# Interface edits in a minibinder for a DUF4291 protein

## Sequences and site

Target, a DUF4291 domain-containing protein from Actinomycetes: MNAPYRQVRAVHTDDSITVYQAYSPAVAGPAVAAQRFVPPFKRERMTWIKPSFLWMMYRCGWATKPGQERVLAVEITREGFEWALANSCPSHAGPGADQAAWARRLRRSPVRVQWDPERDLHLNALPYRSVQIGLSREAVDRYIDGWTLSITDITPRVHEIHAALRGGDRDRATELLPAERPYPLPPELVPAVGATPADTGSGPYGAPGTDRAATG

Starting minibinder, 72 residues: MKNYEDWTYEEFEDKMLDLIIAMQQVKNGDPVDLGKIRILAKLHRQYMKKEGDEDFEEELDEYEEKLKQVDK

The two are predicted to dock like this:
Amino acid sequence: MNAPYRQVRAVHTDDSITVYQAYSPAVAGPAVAAQRFVPPFKRERMTWIKPSFLWMMYRCGWATKPGQERVLAVEITREGFEWALANSCPSHAGPGADQAAWARRLRRSPVRVQWDPERDLHLNALPYRSVQIGLSREAVDRYIDGWTLSITDITPRVHEIHAALRGGDRDRATELLPAERPYPLPPELVPAVGATPADTGSGPYGAPGTDRAATG
Amino acid sequence: MKNYEDWTYEEFEDKMLDLIIAMQQVKNGDPVDLGKIRILAKLHRQYMKKEGDEDFEEELDEYEEKLKQVDK
């Protein structure tokens, strides 16, 4: 597997990206019925969205953790997702970074980006990362009021995948996984979120001179 | 330092930023008040358990482990 170290992977269309959250039935039910987050969901709190389904499963224990019994697939606009990334700050300053500048950016940014180990079907850490995106303050309001296109309770699918794994049917579990693909980040967002630059050539073996983009 | 039960969410958020920044200073080897940082980390874990916020759980585990190492 030659996945880039930090790549956004998601279910997406030309117009949208799917992200995951897990909540109690008390929060999830009204959100699904209204097709947007509504009370008792609390807008004043930071909320994290996760494009990686398996990372969401790692965090919620296949929907077995209290308060995370319902897994929601939230389809949002690509414009909204990309706004979030454009207004983000990494959760950690890198070695040699200007600490004071990072701290100022952290406090003023309504969005955080964090790269954590991606997970395989058995939730073992993979050698590459998946992204988590933390929304706060104005970003939460934009997410709820401006970006949300649909909310689907996929908990039955989560349970079916988990049951297949427990029964040793890896092929069935793989078949049921969401079909996540590389999300094409606008070029300016690649350095902004610390993503691994995409190879702009014809692929690993396409053109001589690995520094050149394909003609285009 | 205020008990976590008295924190508003705005206070939790501000103190979480303080903790993140302080832990970066610990990782860098900067002079810090380790006693105050340990108390702050404990209060954050207690607040998050009260509110059911688990997104920072691994981060706090990392911080607590790092703080044990610095004690030596």

Binder helix 1 lies against a target helix bearing Trp102, Ala103, Leu106 and Arg107, and reaches the target loop at Glu44–Met46. The binder's helix 3 and the loop before it approach target Trp48 and Arg59. All structures and outcomes are computed, and none is confirmed by experiment.

Edits always refer to the binder, and each trial is compared with the running best, initially the starting design.

## Helix 1 and its charged surroundings

Trial 1 combines p.Tyr9Glu, p.Leu17Gln and p.Glu58Ala, and the modelled interface deteriorates sharply. In the starting design, Tyr9 rests on target Glu44 and Arg45 and hydrogen-bonds to the Met46 backbone. Binder Leu17 lies against target Leu106 and Arg107, while Glu58, in helix 3, pairs with target Arg59. The variant has no reliable placement, so the loss cannot be traced to one edit.

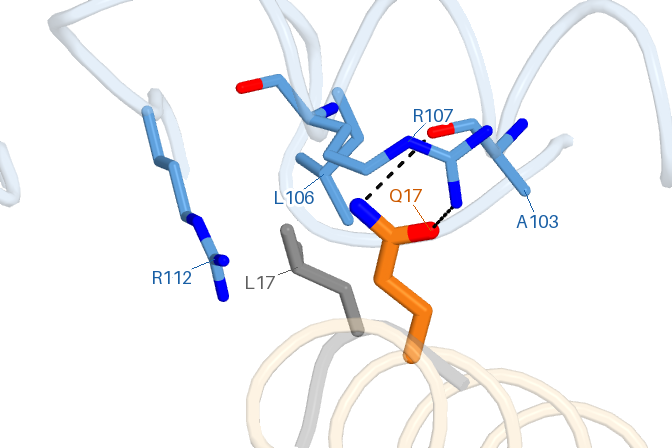
Binder p.Leu17Gln near target Leu106 and Arg107, with the old side chain gray, the new one orange and target residues blue. Dashes in these pictures mark polar contacts in a single prediction; only those that persist from model to model count as bonds in the text.

Trial 2 makes p.Leu17Val alone, which ranks higher and becomes the running best. Valine keeps leucine's contacts with target Leu106 and Arg107, and binder Glu54 gains a distant hydrogen bond to target Gln68. The shorter nonpolar side chain may let the binder settle more comfortably.

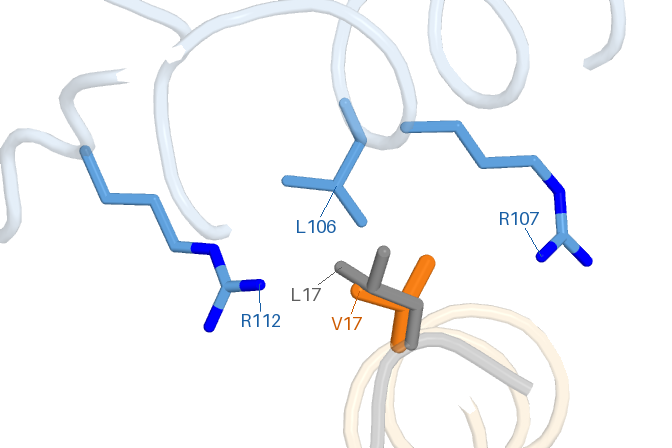
Binder p.Leu17Val with target Leu106, Arg107 and Arg112.

Trial 3, p.Tyr9Leu, is strongly disfavored by the calculation. No dependable binding arrangement emerges. Leucine has neither a flat ring to lay against target Glu44 and Arg45 nor a hydroxyl to offer the Met46 backbone, which suggests that hydrophobicity alone is insufficient here.

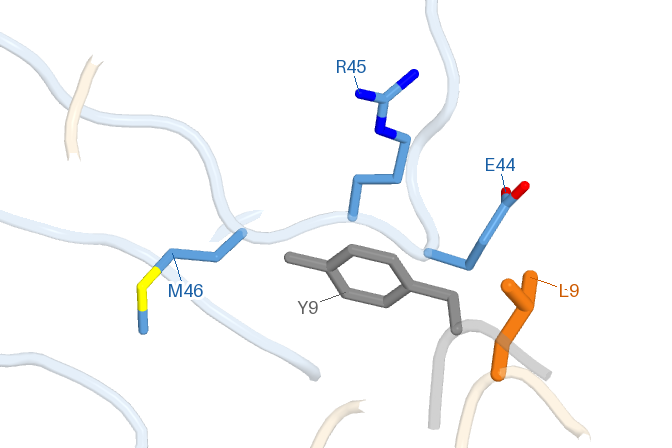
Binder p.Tyr9Leu, overlaid on the earlier pose, with target Glu44, Arg45 and Met46.

Trial 4 introduces p.Asp18Glu and leaves the ranking essentially unchanged. Aspartate forms a salt bridge with target Arg107, whereas the longer glutamate finds no lasting partner. That bridge therefore seems to contribute little. The running best keeps Asp18.

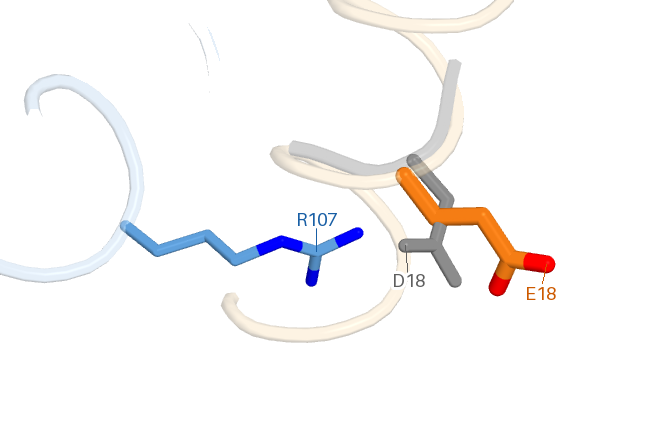
Binder p.Asp18Glu beside target Arg107.

With p.Glu13Asp and p.Glu58Lys in trial 5, the modelled interaction gets weaker. Binder Glu13 normally pairs with target Arg112, and Glu58 with target Arg59 while also contacting target Tyr58. Shortening one acid could put its partner out of reach, and reversing the other's charge could cause repulsion. The variant's placement is uncertain, so both explanations are tentative.

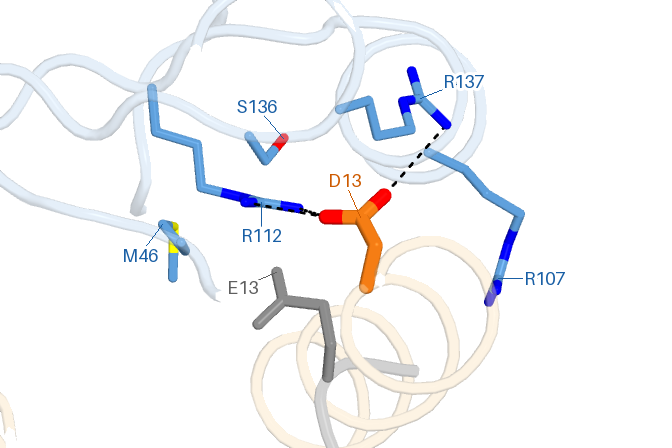
Binder p.Glu13Asp near target Arg107, Arg112 and Arg137.

## The loop before helix 3 and the far end of helix 1

In trial 6, p.Glu54Phe and p.Glu59Leu together improve the modelled interface and are carried forward. Loop residue Glu54 hydrogen-bonds to target Gln68 and, through its own backbone, to target Arg59; phenylalanine instead lies against Gln68. Binder position 59 only grazes target Gln114 before and after, and binder Glu57 gains a salt bridge with target Arg59. Shedding charge from this acidic stretch may help, although neither edit is isolated.

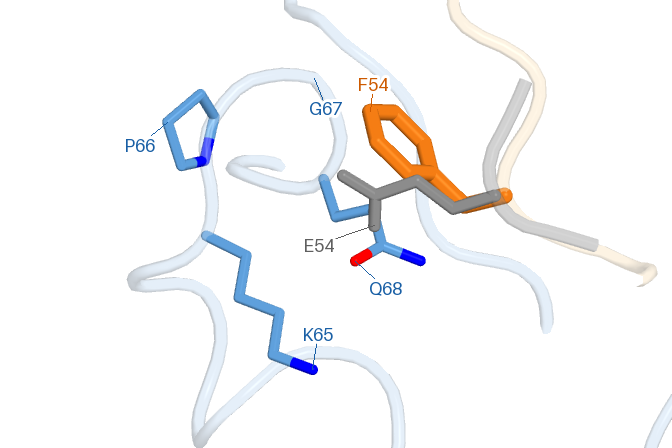
Binder p.Glu54Phe with target Pro66, Gly67 and Gln68.

Trial 7 pairs p.Gln24Leu with the reversion p.Phe54Glu and ranks far lower, with no convincing pose. The edits remove Phe54's packing on target Gln68 and replace Gln24, which sits against target Ala93 and Trp102 and hydrogen-bonds to the Ala93 backbone. Leucine cannot make that bond. Since earlier designs dock with Glu54, position 24 is the likelier cause.

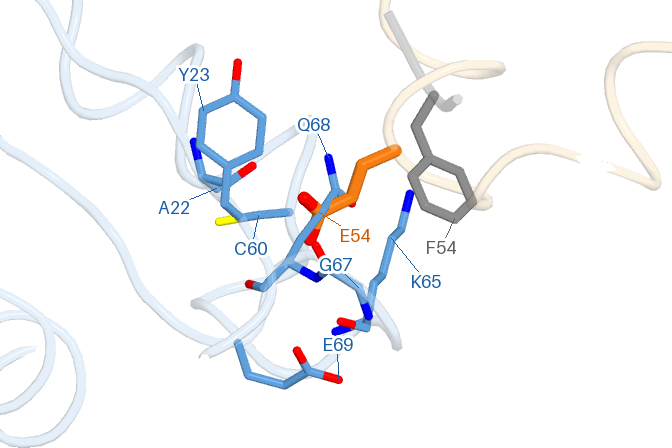
Binder p.Phe54Glu, overlaid on the earlier pose, near target Tyr23, Gly67 and Gln68.

Trial 8 brings p.Ile39Leu and p.Phe56Gly, a pair favored by the calculation and adopted into the running best. Position 39, in helix 2, has no persistent target contact in either form. In the loop, Phe56 packs against target Met46 and Trp48, whereas glycine merely brushes Trp48. Binder Ile21 also loses touch with target Leu106. These contacts do not explain the gain, though glycine might ease the loop's backbone geometry.

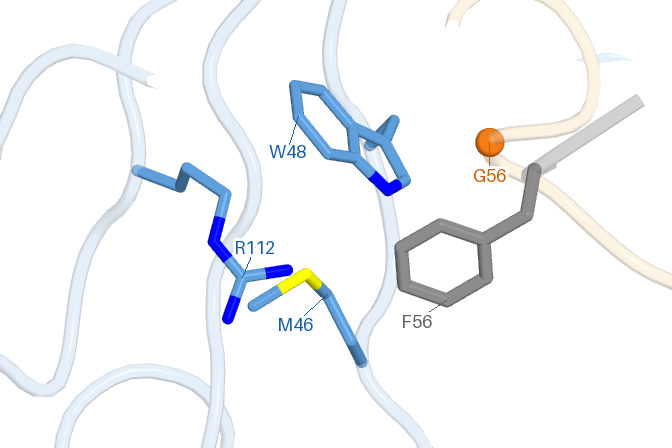
Binder p.Phe56Gly with target Met46, Trp48 and Arg112.

Trial 9 joins p.Gln24Met, p.Asn28Asp and p.Asp55Asn, and the modelled interaction gets much weaker. Methionine lacks the amide that Gln24 offers target Ala93, and aspartate adds charge where Asn28 hydrogen-bonds to target Gln99. Binder Asp55 rests on target Trp48, bonds to Tyr23 and Thr47, and pairs with Lys50; neutral asparagine cannot sustain that salt bridge. With no trustworthy pose, any of these changes could be responsible.

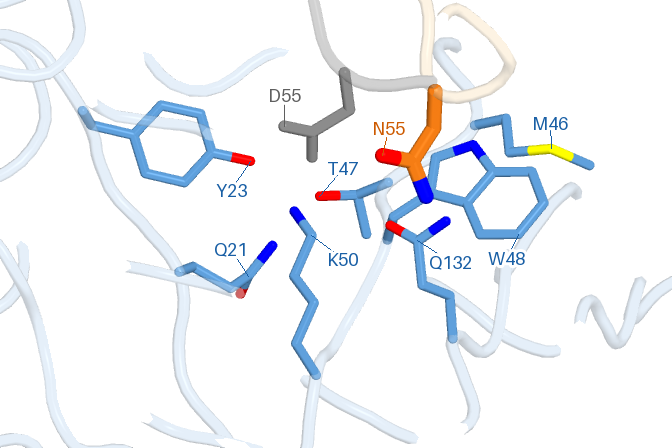
Binder p.Asp55Asn, overlaid on the earlier pose, among target Tyr23, Thr47, Trp48 and Lys50.

Under p.Ile21Met and p.Gln24Glu in trial 10, the modelled interface deteriorates greatly. Methionine retains isoleucine's packing on target Trp102 and Ala103. Glutamate lies against target His92, Ala93 and Trp102 but loses the Ala93 hydrogen bond, and binder Asn28 lets go of target Gln99. New contacts from binder Asp14 and Glu51 do not compensate. Like leucine and methionine, charged glutamate has no side-chain donor for a backbone carbonyl, a plausible common thread at position 24.

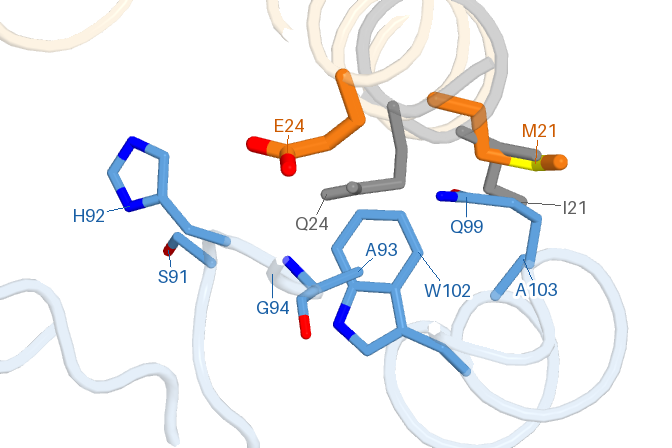
Binder p.Gln24Glu and p.Ile21Met with target His92, Ala93, Trp102 and Ala103.

Trial 11 makes p.Lys27Ile, p.Asp53Ile and p.Phe54His; the modelled interaction gets stronger, and all three are kept. Ile27 skims target His92, where lysine has no regular contact. Ile53 packs against target Arg45, which aspartate hardly reaches. Phe54 has by now drifted from the target, but histidine lies on target Gly67 and Gln68 and hydrogen-bonds to the Pro66 backbone. A polar ring may suit this exposed backbone, though the credit is shared. Binder Ile21 also regains target Leu106, and Gln24 meets target His92.

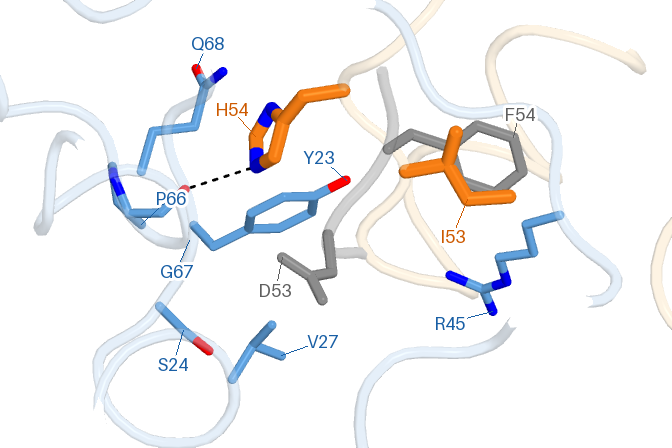
Binder p.Phe54His and p.Asp53Ile with target Arg45, Pro66, Gly67 and Gln68.

## Helix 3 and the flanking contacts

Trial 12, comprising p.Glu13Lys, p.Ile27Asn and p.Glu58Asp, ranks lower. Lys13 forfeits the salt bridge with target Arg112 and only brushes target Arg137, while Asn27 loses the light touch on target His92. Asp58 preserves the pairing with target Arg59 and contacts with Trp55 and Gln132, but no longer packs on Arg59. Binder Asn28 also loses its bond to target Gln99. A positive charge among target arginines is a plausible liability.

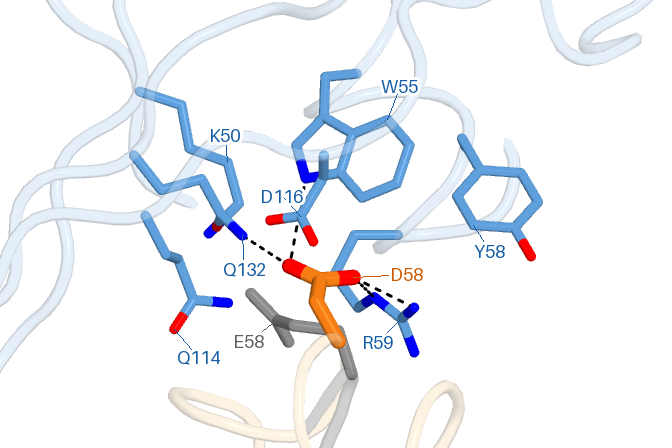
Binder p.Glu58Asp among target Trp55, Arg59, Asp116 and Gln132.

Trial 13 introduces p.His54Leu, p.Glu57Trp and p.Asp61Trp, which the calculation heavily disfavors. Leu54 stays on target Gly67 and Gln68 but trades the Pro66 bond for a backbone bond to target Arg59. Glu57 scarcely meets that arginine, and Trp57 lies on target Met46 and Arg112 instead. Trp61 replaces a salt bridge to target Arg59 with packing. Binder Glu13 loses target Arg112, and Ile20 and Ile21 lose target Leu106, suggesting that the added bulk displaces helix 1.

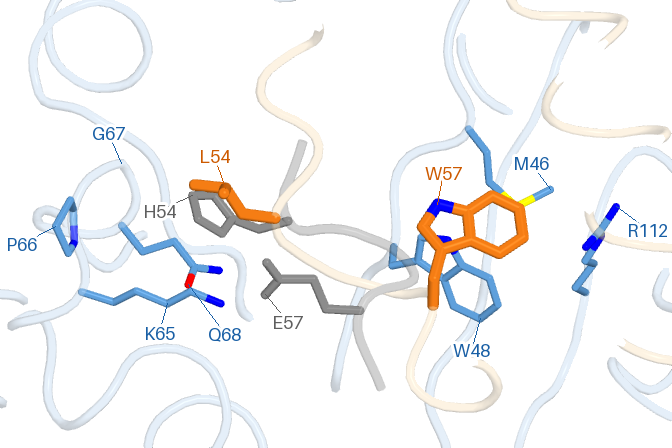
Binder p.His54Leu and p.Glu57Trp with target Met46, Pro66, Gln68 and Arg112.

In trial 14, p.Asp14Glu and p.Gly56Glu leave the modelled interface about as it is, and neither is retained. Position 14 gives up a marginal contact with target Arg107. Unlike glycine, Glu56 packs on and hydrogen-bonds to target Trp48, but binder His54 and Asp55 lose their bonds to the backbone of target Pro66 and Trp48, respectively. Gains and losses may cancel.

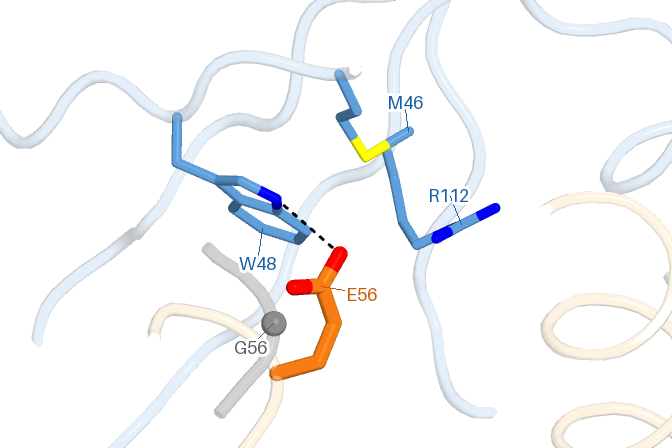
Binder p.Gly56Glu with target Met46, Trp48 and Arg112.

Trial 15 combines p.Val17Tyr, p.Glu62Arg and p.Tyr63Val, and the modelled interaction gets weaker. Tyr17 keeps valine's packing partners and adds a hydrogen bond to target Arg137. Arg62 abandons glutamate's bond to target His92 for contacts with target Gln114 and Asp116, and Val63 loses a faint contact with target Ser91. Meanwhile, binder Ile21 leaves target Leu106, and Leu59 leaves target Ser91 and Gln114. The new polar contacts may come at the expense of neighboring packing.

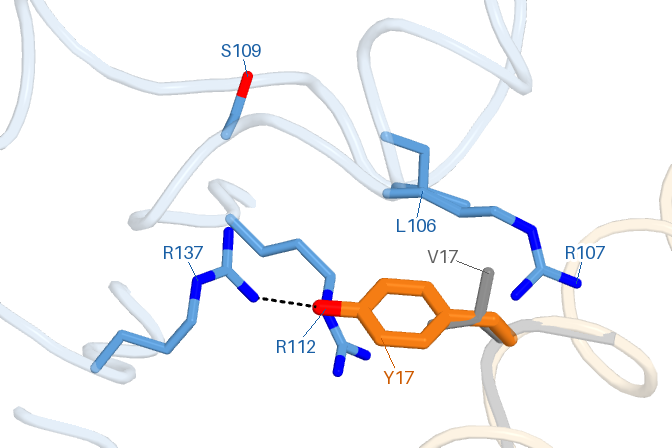
Binder p.Val17Tyr near target Leu106, Arg107 and Arg137.

## The resulting interface

The best design overall comes from trial 11: MKNYEDWTYEEFEDKMVDLIIAMQQVINGDPVDLGKIRLLAKLHRQYMKKEGIHDGEELLDEYEEKLKQVDK

It carries p.Leu17Val, p.Lys27Ile, p.Ile39Leu, p.Asp53Ile, p.Glu54His, p.Phe56Gly and p.Glu59Leu. It ranks far higher than the start, with a confidently predicted interface.

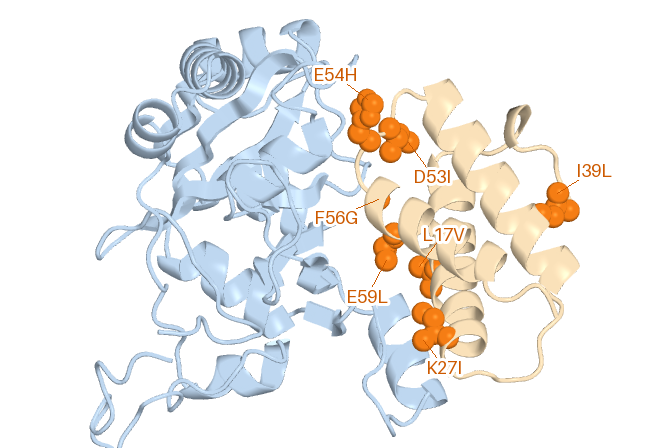
The final complex, with the target pale blue, the binder pale orange and side chains that differ from the start as orange spheres.

On binder helix 1, the predictions favor Tyr9 against the target's Glu44–Met46 loop and compact Val17 against target Leu106, the preferences supported by single edits. Binder Ile20 and Ile21 supply nonpolar packing around target Trp102, while the amides Gln24 and Asn28 bond to target Ala93 and Gln99.

In the binder loop, the favored combination places Ile53 on target Arg45, His54 along target Pro66–Gln68 and Asp55 on target Trp48, followed by glycine. Acids at binder positions 13, 58 and 61 meet target Arg112 and Arg59. In helix 3, Leu59 packs on target Ser91 and Gln114, and Glu62 bonds to target His92.

The predictions argue against replacing Tyr9 and, on the less direct evidence of combined edits, against losing the Gln24 amide, placing lysine at 13 or 58, or crowding helix 3 with tryptophans. Added contacts are not enough if the packing of helix 1 suffers.